Fitting a nanobody to a DUF1826 protein

The site on this DUF1826 domain-containing protein from Nitrosomonadales mixes two kinds of chemistry. Its helices present leucine, isoleucine and valine, with acidic side chains close beside them. A binder has to cover the greasy surface without leaving those carboxylates stripped of water and unpartnered. Nothing here was measured: the structures and outcomes are all predictions.

Target sequence: MGVAIQYQSLPLPEMEPSSELLRLIDIFKPETQVVIAKRNPDPVIDAYLTVVAHQMGGGFRHVLKAGSTVPHHLLPAHTGQEAFAADINQLVGVYVDLLDCPSVGLRLEVVNHAMCPRFHVDHVGIRLLCTYRGPATEWLEDAYADRGKLGPAPPGVPDENSGVILNPAGIHRAAPYAIVLLKGSQWQGNEGSGIIHRSPIVPSNMAPRVLLALDALW

Starting nanobody, numbered sequentially along its chain: QVQLQESGGGLVQAGGSLRLTCALSERALNMARLGWFRQPPGKEREFVASLGKIFKIAHYTDSVKGRFTISRDNAENTLYLQMNSLKTEDTAVYYCAAARPTPARRPEEYDYWGQGTQVTVSS

In the starting model, the binder's CDR2 laid Ile54, Phe55 and Ile57 against the helices, while its Arg33 in CDR1 and Arg105 in CDR3 formed salt bridges with target Asp100. A script chose the swaps, applying each step to the running best.

Step 1. In this binder, A32P with R105M left predicted binding about the same. Position 32 only grazed target Asp97 as either residue. Met105 gave up the salt bridge to target Asp100, the binder shifted, and CDR3 lost contacts with target Ala66 and Gly67. The contacts did not explain why these losses cost so little. The starting design stayed.

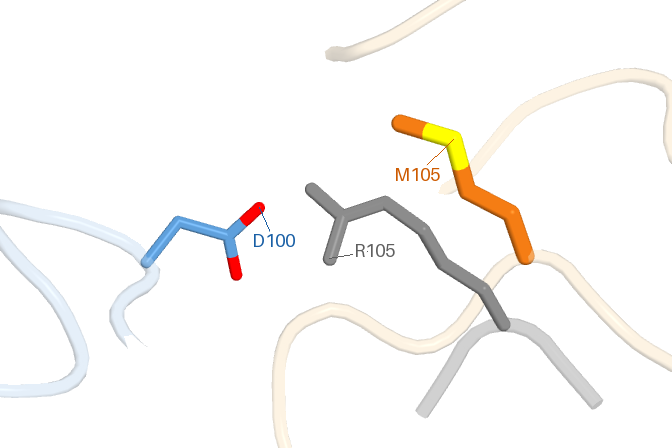
R105M near target Asp100, with the old side chain in gray, the new one in orange and the target residue in blue. In every panel, a dashed line is a polar contact in that particular model; the text counts only contacts that most of the models share.

Step 2. K56N gave a likely better binder than the running best, by prediction. Lys56 in CDR2 had formed a salt bridge with target Glu16, whereas asparagine found no lasting partner and the pose moved. An exposed ion pair often barely repays its desolvation, so the binder may have settled better without it. Asn56 was carried forward.

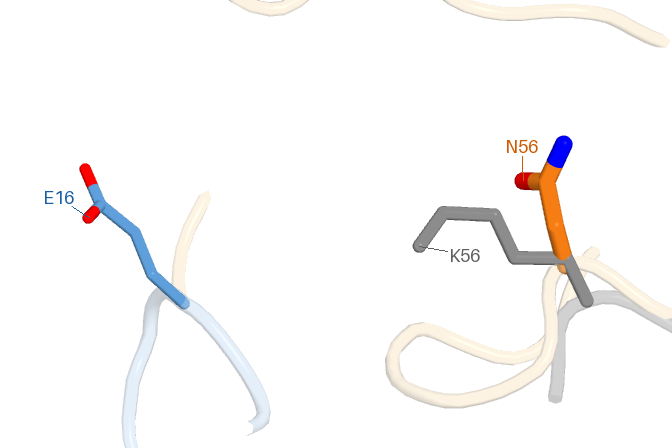
K56N beside target Glu16.

Step 3. F55W with A104K appeared to impair predicted binding severely. Phe55 had nestled among target Leu22, Leu24, Ile25, Val94, Asp97 and Leu98, its backbone hydrogen-bonded to Asp97, while Ala104 in CDR3 had no consistent contact. The variant could not be placed reliably and was dropped. An indole may be too large for that pocket, though the lysine could also have contributed.

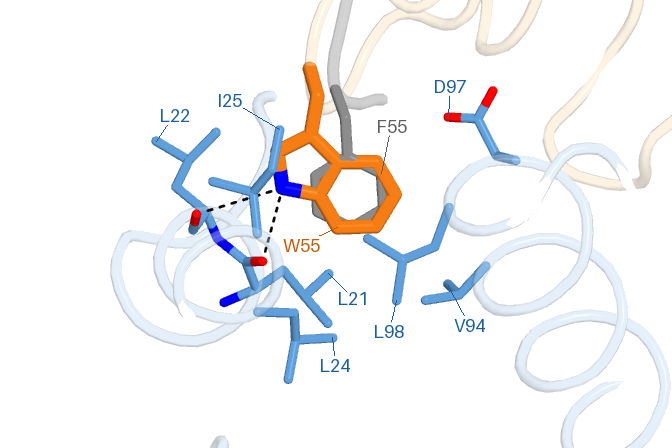
F55W among target Leu22, Ile25, Val94 and Leu98.

Step 4. In this binder, N30L made no clear difference to computed binding. Asn30 in CDR1 had only brushed target Leu12, and in the shifted pose leucine held on to nothing. Presumably the added hydrocarbon went unburied. The running best kept Asn30.

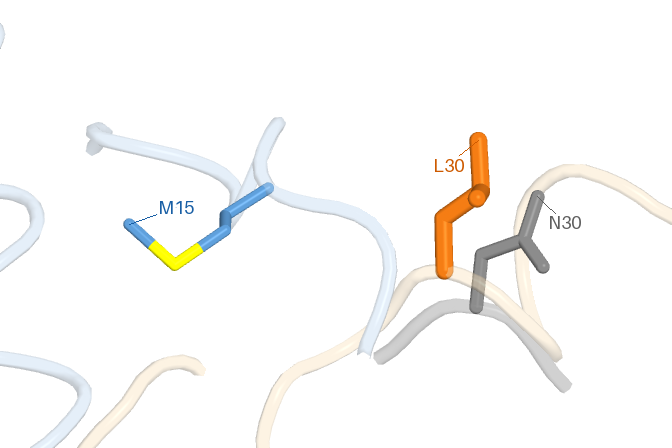
N30L shown with target Met15.

Step 5. F55L with R100F was predicted to make a far poorer binder than the running best. Leucine kept position 55 hydrophobic but removed the flat ring that had lain against the helices. Binder Arg100, in CDR3, had lacked a regular partner. No dependable pose emerged, perhaps because the pocket was underfilled, perhaps because the new phenylalanine disturbed CDR3. Both swaps were discarded.

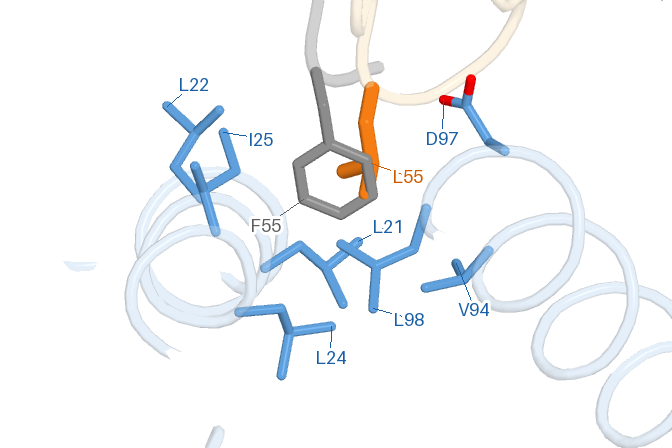
F55L with target Leu22, Leu24, Ile25 and Leu98.

Step 6. G52E, F55M and R105Q together appeared to weaken modelled binding greatly. Gly52 in CDR2 had sat at the edge of target Asp97, where glutamate would bring bulk and like charge. Methionine replaced the ring at 55 with a flexible chain, and glutamine removed a charge paired with target Asp100. Without a trustworthy pose, any of these could have been responsible. None was kept.

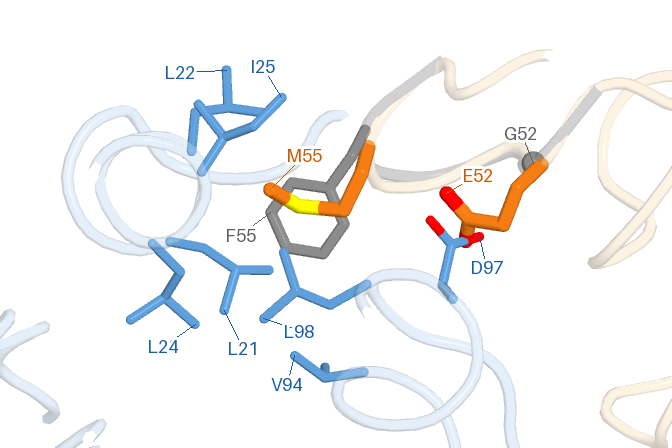
F55M and G52E overlaid on the earlier pose, with target Ile25, Val94, Asp97 and Leu98.

Step 7. In this binder, G52K with Y112L sharply reduced predicted binding. Tyr112 in CDR3 had made no sustained contact, and lysine at 52 might have been expected to suit target Asp97. Yet the variant found no convincing placement and was set aside. Setbacks with either charge suggested a lack of room at 52, although neither swap was tested alone.

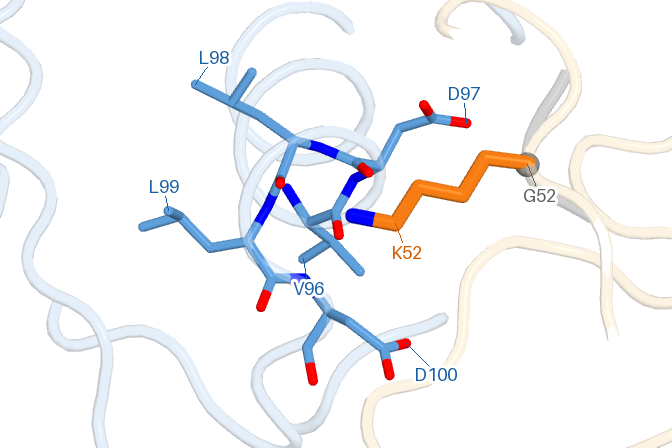
G52K superimposed on the earlier pose, with target Val96 through Asp100.

Step 8. N30L, K53R and P101T yielded a design expected to bind better than the running best. Leu30 now rested against target Glu14. Arg53 in CDR2 kept the hydrogen bonds to target Pro13 and Asp97 but leaned on Leu12 instead of Met15. In CDR3, Thr101 simply touched target Gly67, giving up proline's backbone hydrogen bond there and its packing against Leu10 and Leu12. Since N30L alone had been neutral, the gain probably needed at least one of the other swaps. All three were retained.

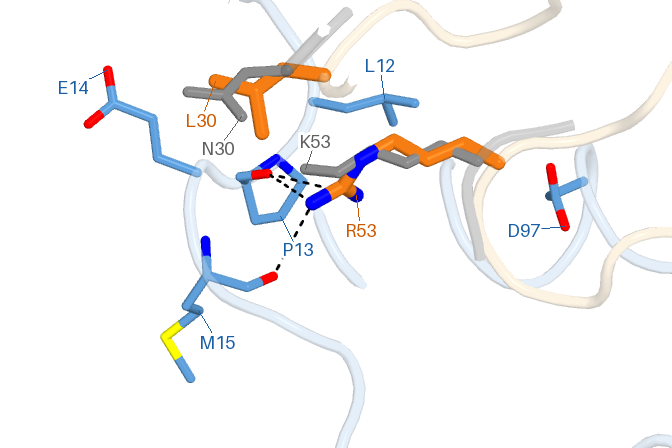
K53R and N30L with target Leu12 through Met15 and Asp97.

Step 9. G52R with F55W appeared to damage computed binding badly. Both swaps enlarged CDR2 residues that had adjoined target Asp97, and no reliable complex resulted. Crowding was a plausible cause, consistent with steps 3 and 7. The running best stood.

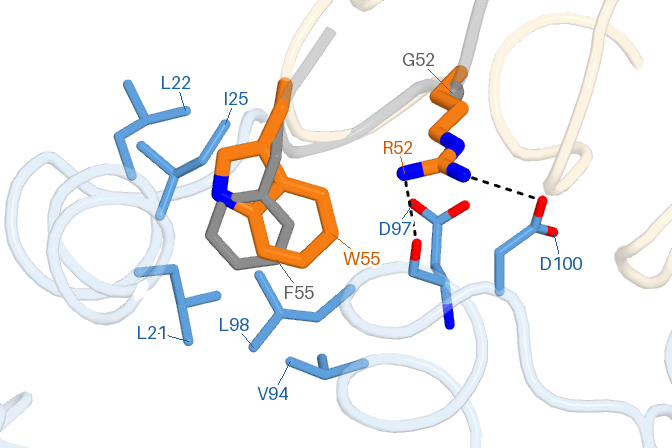
F55W and G52R with target Ile25, Asp97, Leu98 and Asp100.

Step 10. In this binder, A32G with R105Y boosted predicted binding. Gly32 still only skimmed target Asp97, while Tyr105 replaced the salt bridge to target Asp100 with a hydrogen bond. Elsewhere, binder Leu30 reached target Met15, framework Asn74 hydrogen-bonded to target Glu16, and Thr101 did so to the backbone of target Gly67. Position 105 evidently did not need a charge, though the credit could not be divided. Both swaps went forward.

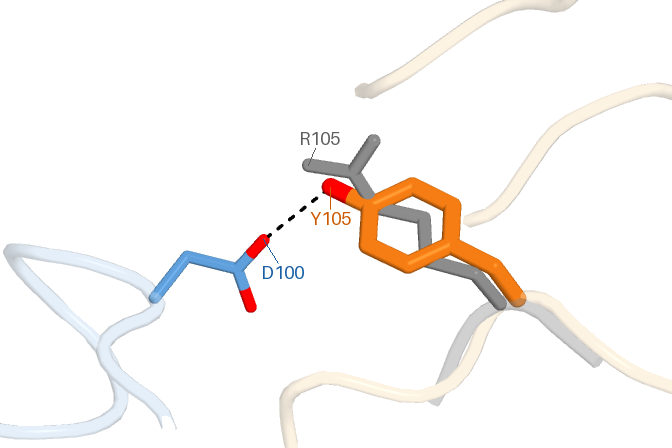
R105Y beside target Asp100.

Step 11. F55K with Y105W produced what was predicted to be a much poorer binder than the running best. Lysine would put a charge among the target leucines that had surrounded Phe55, and tryptophan lacks the hydroxyl that tyrosine could offer target Asp100. The pose was too uncertain to check either explanation, and the pair was rejected.

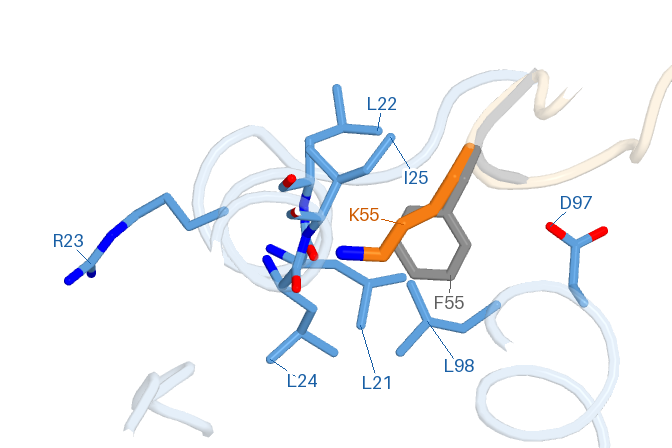
F55K overlaid on the earlier pose, with target Leu21 through Ile25, Asp97 and Leu98.

Step 12. G32A with F55Y appeared to impair modelled binding heavily. Alanine had been tolerated at 32, next to target Asp97, in earlier designs, so suspicion fell on Tyr55, whose hydroxyl would be costly to bury in a largely nonpolar pocket. There was no credible pose to confirm this, and neither swap survived.

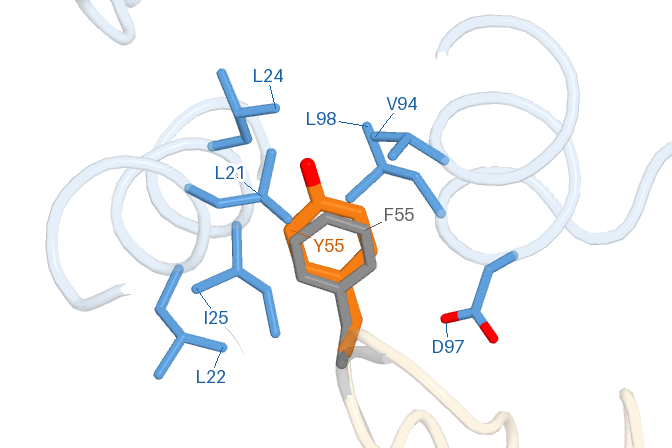
F55Y superimposed on the earlier pose, with target Leu22, Ile25, Val94 and Leu98.

Step 13. In this binder, G32R with T102V greatly reduced expected binding. Arg32 made only glancing contact with target Gln90, Gly93 and Asp97. Val102 in CDR3 still sat against target Val96 but lost threonine's hydrogen bond to Asp100. The binder moved, and the contacts gained by its Leu30, Asn74 and Thr101 in step 10 disappeared. The missing hydroxyl, the bulky arginine or both may have been at fault. The running best was unchanged.

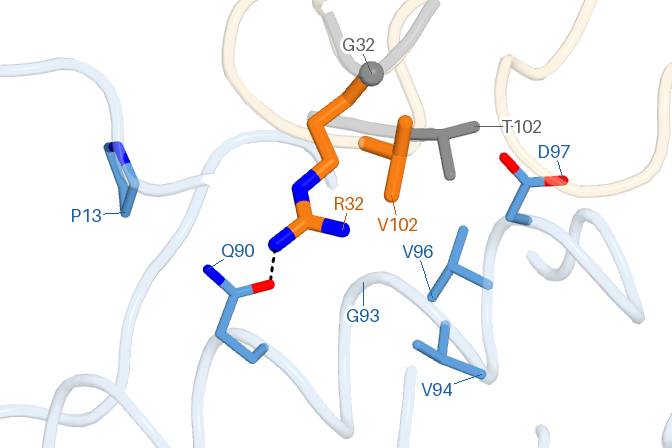
T102V and G32R, with the old binder laid onto the new pose, near target Gln90, Gly93, Val96 and Asp97.

Step 14. R27L with P103R was predicted to give a better binder than the running best. Leu27 in CDR1 lost the arginine's contact with target Leu12. Arg103 in CDR3 preserved proline's packing against target Asp100, Cys101 and Pro102, extended it to Ala66 and Val96, and gripped Asp100 by both carboxylate and backbone. As the pose shifted, binder Arg33 moved its salt bridge from target Asp100 to Asp97, which lost its backbone hydrogen bonds from binder Arg53 and Phe55. Giving each aspartate its own arginine plausibly helped, though P103R was not tested alone. Both swaps were kept.

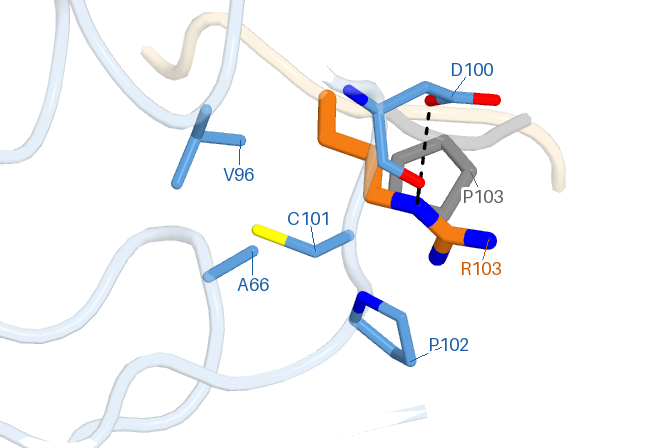
P103R with target Ala66, Val96, Asp100, Cys101 and Pro102.

The best design overall came from step 14 and was predicted to bind far better than the start, with a confidently modelled interface. It carried R27L, N30L, A32G, K53R, K56N, P101T, P103R and R105Y.

Final sequence: QVQLQESGGGLVQAGGSLRLTCALSELALLMGRLGWFRQPPGKEREFVASLGRIFNIAHYTDSVKGRFTISRDNAENTLYLQMNSLKTEDTAVYYCAAARTTRAYRPEEYDYWGQGTQVTVSS

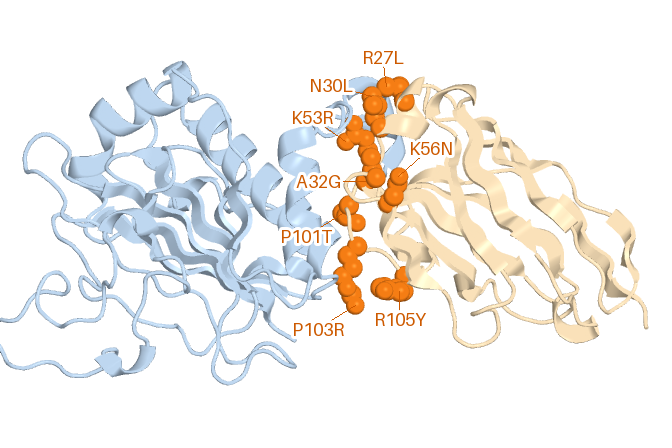
The final complex, with the target in pale blue, the binder in pale orange and side chains that differ from the start as orange spheres.

The predictions favored a hydrophobic CDR2 core of Ile54, Phe55 and Ile57 on the target's helices, bordered by partners for its acids: binder Arg33 for Asp97, Arg103 and Tyr105 for Asp100, and Asn74 for Glu16. Binder Arg53 and Thr102 added hydrogen bonds to the target backbone, and neutral asparagine was preferred to lysine at 56, so not every salt bridge was worth keeping. The predictions disfavored every variant that replaced Phe55 or put a large charged residue in place of Gly52, as well as the one combining bulk at 32 with loss of the hydroxyl at 102. Those swaps always came with others, but the pattern argued for phenylalanine in the pocket, small residues at 32 and 52, and hydrogen-bond donors around the rim.